The target is a DUF6884 domain-containing protein.

Target sequence: MLISCSGSKNPTSGMLPAIERYTGGVYKSIKKARREGYWPAETDILIISAKYGLISGDTPIEMYDQKMTRDRAVELQKEVSSSLDVLLQERNYNQIFLNLGSIYLQSITLSSEIDRARQSGRLQEVAGEIGMRLRQTKYWLEEQHKEDRKISIG

Starting minibinder sequence: QRSALELLEFLREREDEDPAVRRFMRLLRILGLQFSAEAVAMPEPFSESMIELLRAAAREAGFDLSIRALDESGRRIRFELRPR

Folding the sequences together gives this model.
Amino acid sequence: MLISCSGSKNPTSGMLPAIERYTGGVYKSIKKARREGYWPAETDILIISAKYGLISGDTPIEMYDQKMTRDRAVELQKEVSSSLDVLLQERNYNQIFLNLGSIYLQSITLSSEIDRARQSGRLQEVAGEIGMRLRQTKYWLEEQHKEDRKISIG
Amino acid sequence: QRSALELLEFLREREDEDPAVRRFMRLLRILGLQFSAEAVAMPEPFSESMIELLRAAAREAGFDLSIRALDESGRRIRFELRPR
Repeated sequence: MLISCSGSKNPTSGMLPAIERYTGGVYKSIKKARREGYWPAETDILIISAKYGLISGDTPIEMYDQKMTRDRAVELQKEVSSSLDVLLQERNYNQIFLNLGSIYLQSITLSSEIDRARQSGRLQEVAGEIGMRLRQTKYWLEEQHKEDRKISIG
Repeated sequence: QRSALELLEFLREREDEDPAVRRFMRLLRILGLQFSAEAVAMPEPFSESMIELLRAAAREAGFDLSIRALDESGRRIRFELRPR
């Protein structure tokens, strides 16, 4: 799952894992899914941070207040797309779920692995405002949990 | 151990000044490294290709990187950097 960072953050000083630093709606849903046991097994969390670029959800980060602007997304474009290609070539994901706002999408436009995943049908993208993207993300989590309990759908 | 934490602080301080150090630090961040007082904790064991990529990135930054597993899972490792 590749998601945007959040303007809403835990203000605790020092370092926190990125998934704990960010507190927006999608992060609350992920933490609830993990706590309640319906988080899809073997699903990695990757985050596009305005300050750090592409990071894992487990990466320790400090408190910061830099917002993702269009200019910043363009500055990050080459680096984020290259890092994403490296990771996607190494991990061989069978499905990629994107929950990115339109500004954040600019940072991945140079990724050939994202394009390949889209062409091969491995890519699921949510669209619209943050509330619609959150609803689609919750639906996706429910569908993955059903698949984990069923080896085949038939 | 503590050397993993000292290493990362050293690299963080130089990240803004050296593009090769910046690339190495960014690679560590996409791997989701968790730090302890004794070692770097990882969510998954590295592939051979990823190890080679890490060594190449360190070499560009002016260092030889050695990586050693500290437990049977391969998720707790020690980095050692030596100047080239």

All structures and binding effects described here are predicted by computation, not measured in a laboratory.

## Trial 1

What does P43N+S47Y+S49Y do to the starting binder? It is predicted to weaken binding. The binder's loop residue Ser47 originally hydrogen-bonds to target Glu90, which Ser49 in helix 3 grazes, while Pro43 makes no lasting contact. The variant cannot be placed reliably, perhaps because the tyrosines crowd Glu90, though no replacement is tested separately.

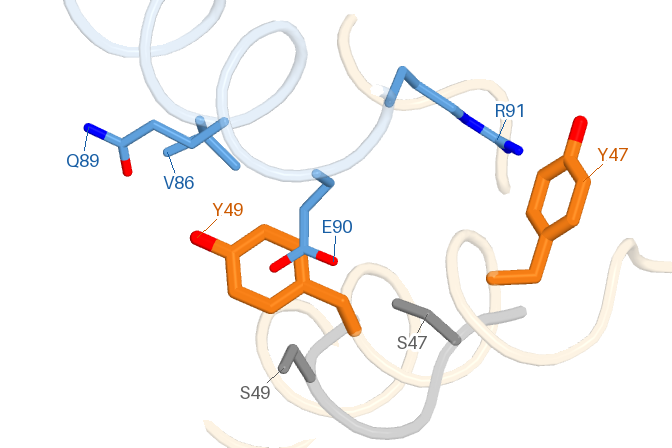
S47Y+S49Y overlaid on the earlier pose, with old side chains gray, new ones orange, and target Val86, Gln89, Glu90 and Arg91 blue. Each close-up shows one of several predicted models, with close polar atoms joined by dashes; a bond that most other predictions lack is treated as absent in the text.

## Trial 2

How does L8Y fare in helix 1? It ranks lower than the start. Binder Leu8 has no stable target partner, and the tyrosine variant has no dependable bound position, so the contacts leave the decline unexplained.

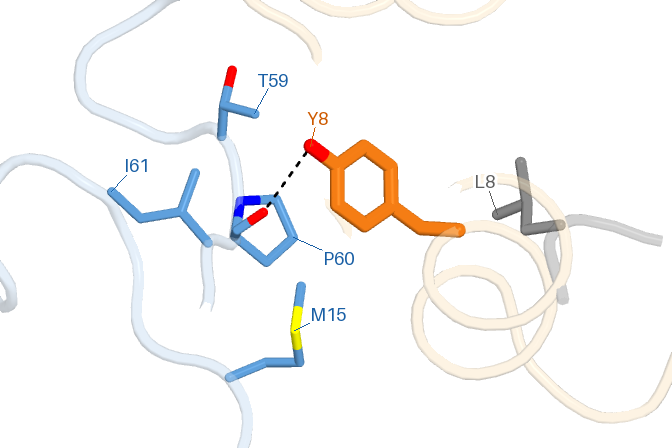
L8Y near target Met15, Thr59, Pro60 and Ile61.

## Trial 3

What comes of the loop replacement Q34R? Predicted affinity is far higher, and this becomes the running best. Binder Gln34 only brushes target Asp58, whereas arginine rests against it, plausibly because a long, positive side chain suits that acid. The binder also gains packing between Ile30 and target Val86, and a hydrogen bond from its Leu31 backbone to target Arg91.

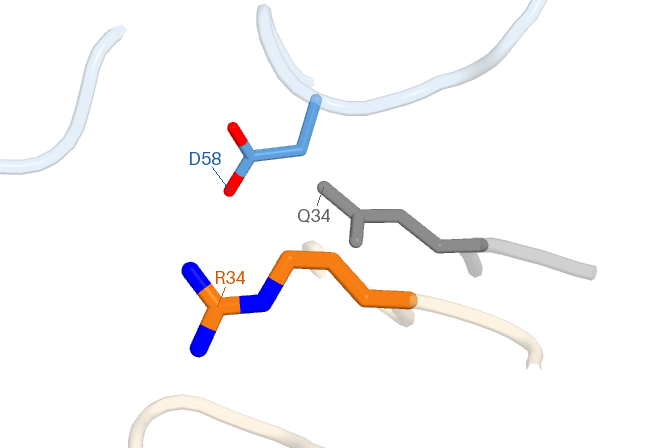
Q34R beside target Asp58.

## Trial 4

What happens with M50D in helix 3? The variant is a far poorer predicted binder than the running best. Binder Met50 lies against target Glu90, but the shorter aspartate holds no contact and may be repelled by that acid. The binder shifts, and its Ile30 leaves target Ser83 and Val86 for Leu87.

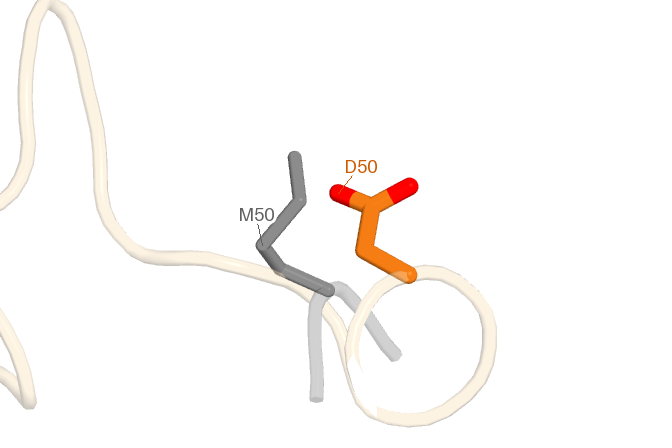
M50D, with the old binder overlaid on the new pose.

## Trial 5

How does R26H+I30T+F46H compare? It ranks far lower. In the running best's helix 2, Arg26 forms a salt bridge with target Glu79, and Ile30 nestles against target Leu54, Ser83 and Val86. The binder's loop residue Phe46 skims target Glu90. The variant's placement is uncertain. Losing both positive charge and hydrophobic surface could explain this, but the three effects cannot be separated.

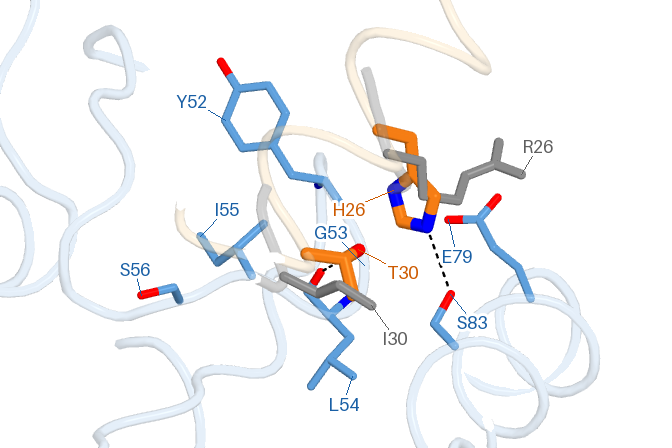
R26H+I30T with target residues including Leu54, Glu79 and Ser83.

## Trial 6

What is the effect of L53R in helix 3? It is predicted to be very harmful. Binder Leu53 meets target Val86, a nonpolar partner that probably suits a charged side chain poorly. Arginine finds no lasting contact, and the binder moves, drawing its Ile30 off target Ser83 and Val86.

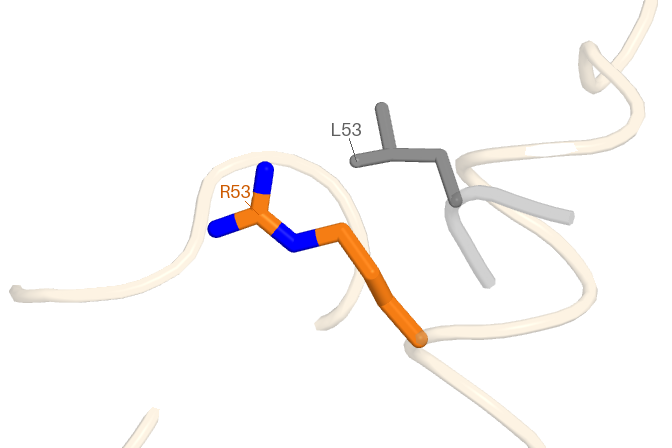
L53R, with the old binder superimposed on the new pose.

## Trial 7

Where does the loop replacement F46Y rank? It ranks far lower than the running best. Binder Phe46 has only a glancing contact with target Glu90, and tyrosine keeps none. The backbones of binder Leu31 and Ser47 lose their hydrogen bonds to target Arg91 and Glu90, respectively, although binder Ser49 gains one to Glu90. The added hydroxyl may unsettle the loop and its neighbors.

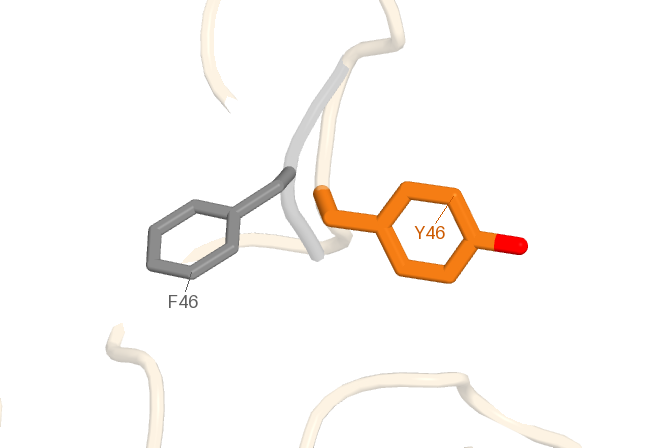
F46Y, with the old binder overlaid on the new pose.

## Trial 8

What does S47N do in the same loop? Predicted affinity is much lower. Binder Ser47 hydrogen-bonds to target Glu90 through both backbone and side chain, while asparagine hardly reaches it, suggesting that geometry matters beyond polarity. Binder Ile30 and Leu53 also lose target Val86, and new polar contacts nearby do not compensate.

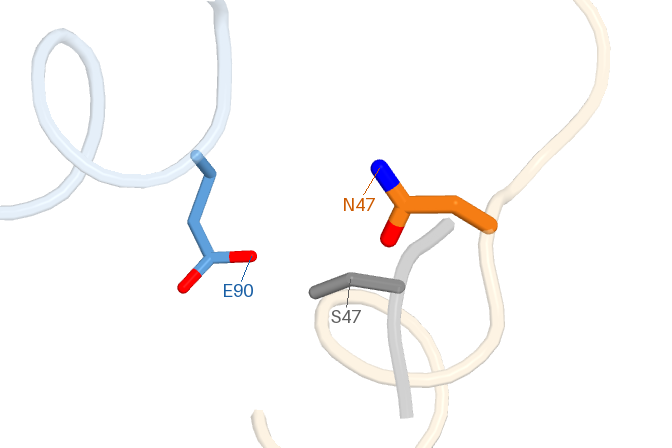
S47N beside target Glu90.

## Trial 9

How does L8Y+R12A+E44H fare? It is a better predicted binder, and all three replacements join Q34R in the running best. In the binder's helix 1, Tyr8 lies against target Met15 and Pro60 and hydrogen-bonds to the Pro60 backbone, where leucine had no stable contact. Binder Ala12 gives up arginine's salt bridge to target Glu62 and most of its contact with Met15. In the binder's loop, His44 hydrogen-bonds to target Asp44 and leans on Arg91, which glutamate only grazed.

Since L8Y alone ranks lower in the starting design, its value seems to depend on context. The small Ala12, one helical turn away, may make room for the ring, though no variant isolates this.

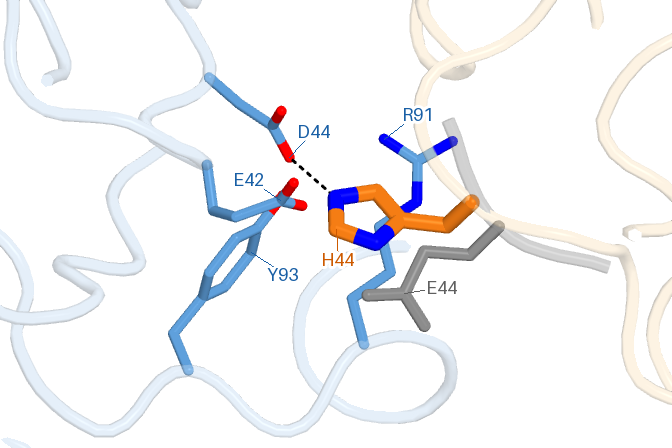
E44H with target Glu42, Asp44, Arg91 and Tyr93.

## Trial 10

What follows from R29W in helix 2? It is predicted to weaken binding greatly. Binder Arg29 lies against target Tyr52, Ile55 and Thr59, while its backbone hydrogen-bonds to Thr59 and the Ser56 backbone. With tryptophan, no reliable arrangement emerges. The broad, rigid ring may not fit where a flexible arginine does.

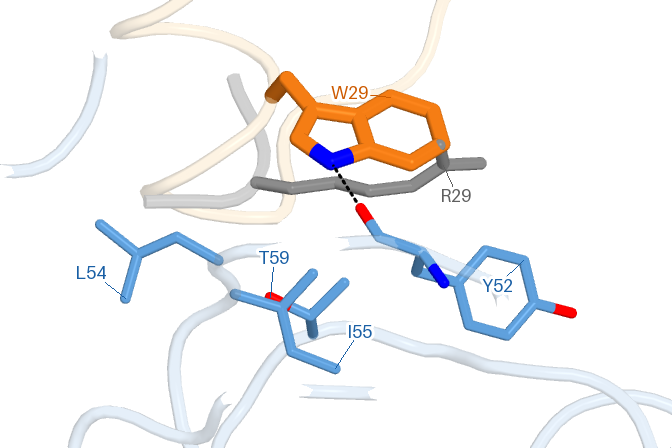
R29W among target Tyr52, Leu54, Ile55 and Thr59.

## Trial 11

Where does E9Y+L27D+R34K stand? It ranks far below the running best. Binder Tyr9 keeps glutamate's contact with target Met15 and adds a hydrogen bond to its backbone, and binder Lys34 still meets target Asp58. In helix 2, Asp27 loses leucine's light touch on target Val86, and binder Ile30 leaves target Ser83. A charge near nonpolar surface is a possible cause, but no single replacement can be blamed.

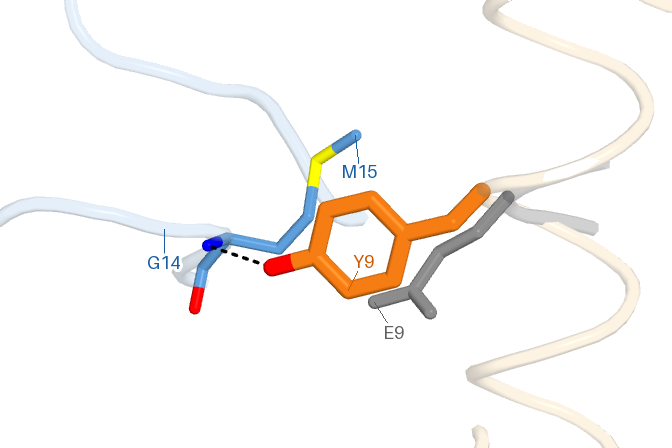
E9Y beside target Gly14 and Met15.

## Trial 12

What does the loop replacement L33K bring? It gives a much poorer predicted binder. Binder Leu33 only skims target Asp58, and although lysine might seem to suit that acid, the variant cannot be positioned with confidence. So faint a contact does not explain the loss, and leucine may instead support the loop's shape.

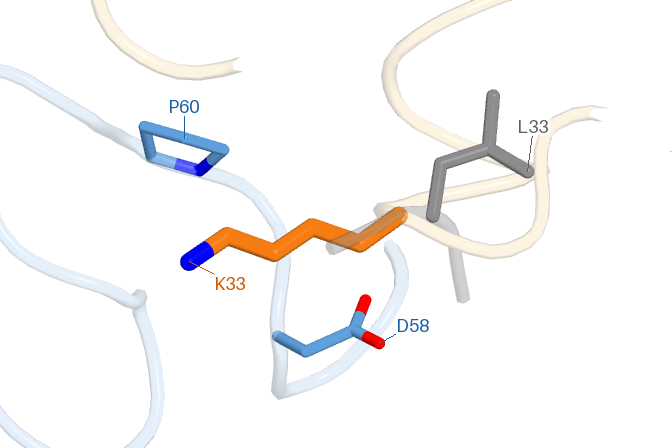
L33K near target Asp58 and Pro60.

## Trial 13

What happens when H44E restores the loop's original glutamate? The reversal is predicted to be harmless, ranking about level, and the running best keeps His44. Glutamate loses the hydrogen bond to target Asp44 but still rests on Arg91, while binder Ile30 regains target Val86. Histidine therefore seems unlikely to account by itself for the gain in trial 9.

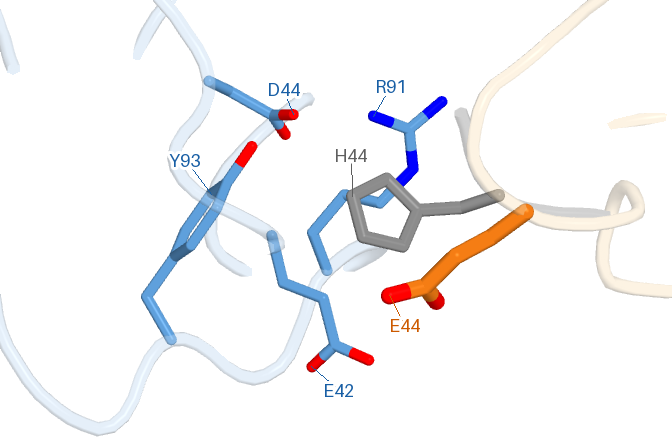
H44E with target Glu42, Asp44, Arg91 and Tyr93.

## Trial 14

How does M50Y compare in helix 3? Predicted affinity is lower. Tyrosine keeps methionine's contact with target Glu90 and adds Val86, but binder Ile30 loses target Ser83, and the binder's Arg34 comes near the target's own, equally positive Arg34. The bulkier ring may gain local packing at the expense of fit elsewhere.

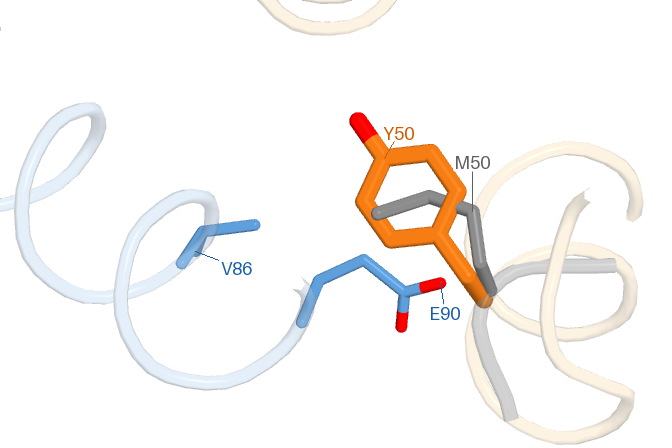
M50Y beside target Val86 and Glu90.

## Trial 15

What is the effect of R26H+R29Y+L33P? The combination is predicted to be very harmful. Yet binder His26 still meets target Glu79 and hydrogen-bonds to it, binder Tyr29 preserves arginine's packing and backbone bonds, and binder Pro33 brushes target Asp58 as leucine did. These contacts do not explain the drop. Lost positive charge or loop strain from proline might contribute.

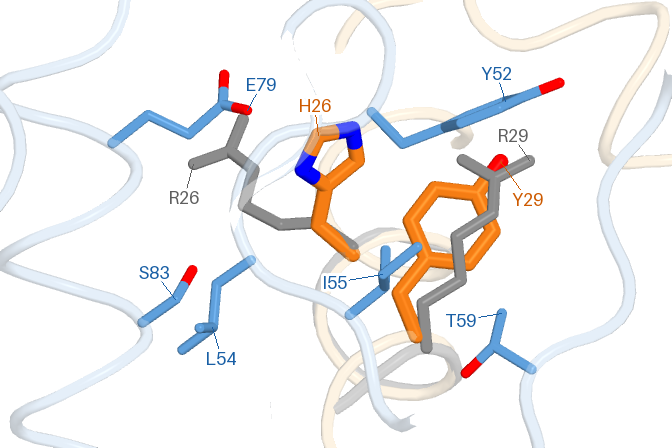
R26H+R29Y with target residues including Tyr52, Ile55, Thr59 and Glu79.

## Trial 16

What does M50D do in the current running best? It again ranks far lower. Binder Met50 rests against target Glu90, whereas the aspartate variant has no trustworthy placement. The same outcome in two backgrounds supports the inference that a short acid is unwelcome beside this glutamate.

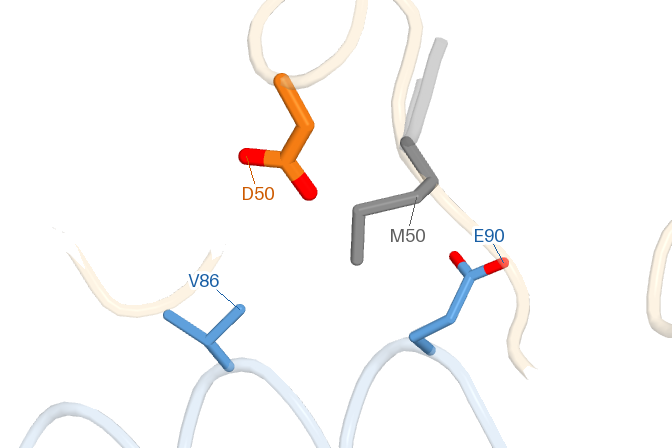
M50D overlaid on the earlier pose, near target Val86 and Glu90.

## Trial 17

What comes of the loop replacement M42I? It is predicted to strengthen binding and is carried into the running best. Neither methionine nor isoleucine holds a target contact here, so the interface offers no direct explanation. The branched side chain might steady the loop.

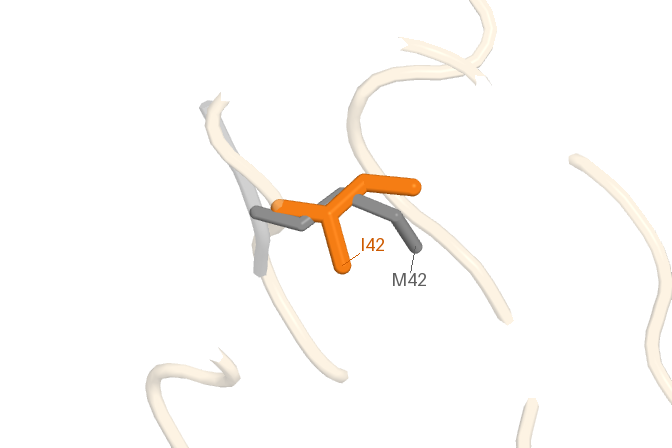
M42I in the binder.

## Trial 18

How does S47T fare in the loop? Predicted affinity is about unchanged, so Ser47 stays. Threonine keeps serine's backbone and side-chain hydrogen bonds to target Glu90 and adds some packing there. Set against S47N, this suggests that a hydroxyl close to the backbone is what matters.

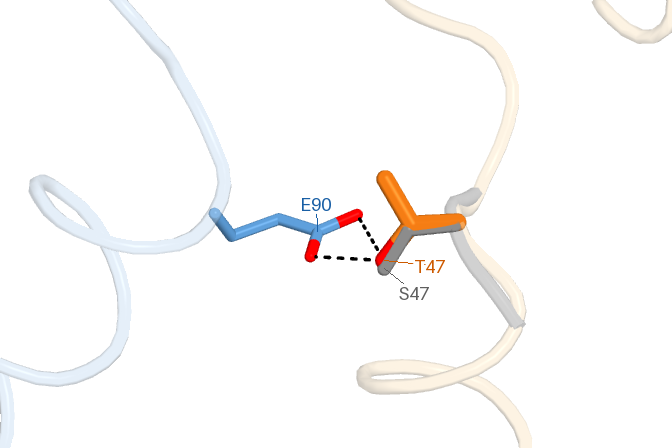
S47T beside target Glu90.

## The resulting design

Which variant ranks highest overall? It carries L8Y+R12A+Q34R+M42I+E44H and is a far better predicted binder than the start, with a confidently modelled interface.

Final sequence: QRSALELYEFLAEREDEDPAVRRFMRLLRILGLRFSAEAVAIPHPFSESMIELLRAAAREAGFDLSIRALDESGRRIRFELRPR

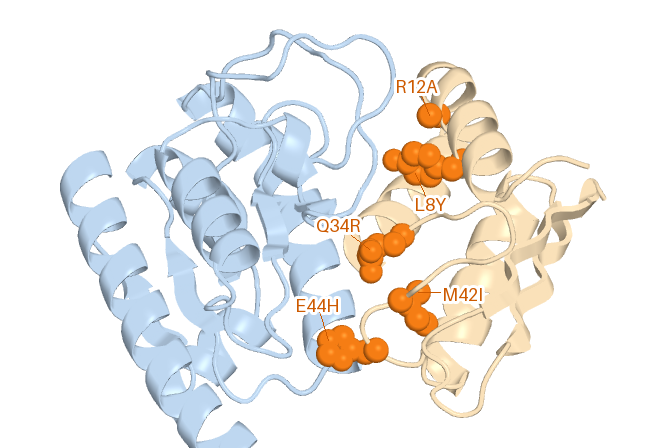
The final complex, with the target pale blue, the binder pale orange, and side chains that differ from the start as orange spheres.

What does this target want from a binder? In helix 2, the predictions favor Arg26 paired with target Glu79, flexible Arg29 along target Tyr52, Ile55 and Thr59, and hydrophobic Ile30 against target Leu54, Ser83 and Leu87. Target Glu90 is best met by a small hydroxyl side chain at binder position 47 and methionine at 50, and target Asp58 by arginine at 34. Binder Tyr8 is favored against target Met15 and Pro60 in designs that also carry Ala12. Binder position 44 accepts histidine or glutamate, and position 42 prefers isoleucine to methionine.

The predictions disfavor charges in place of binder Leu33, Met50 or Leu53, tryptophan at 29, asparagine at 47, and tyrosine at 46 or 50. Even residues that scarcely reach the target, such as binder Leu33 and Phe46, appear worth preserving.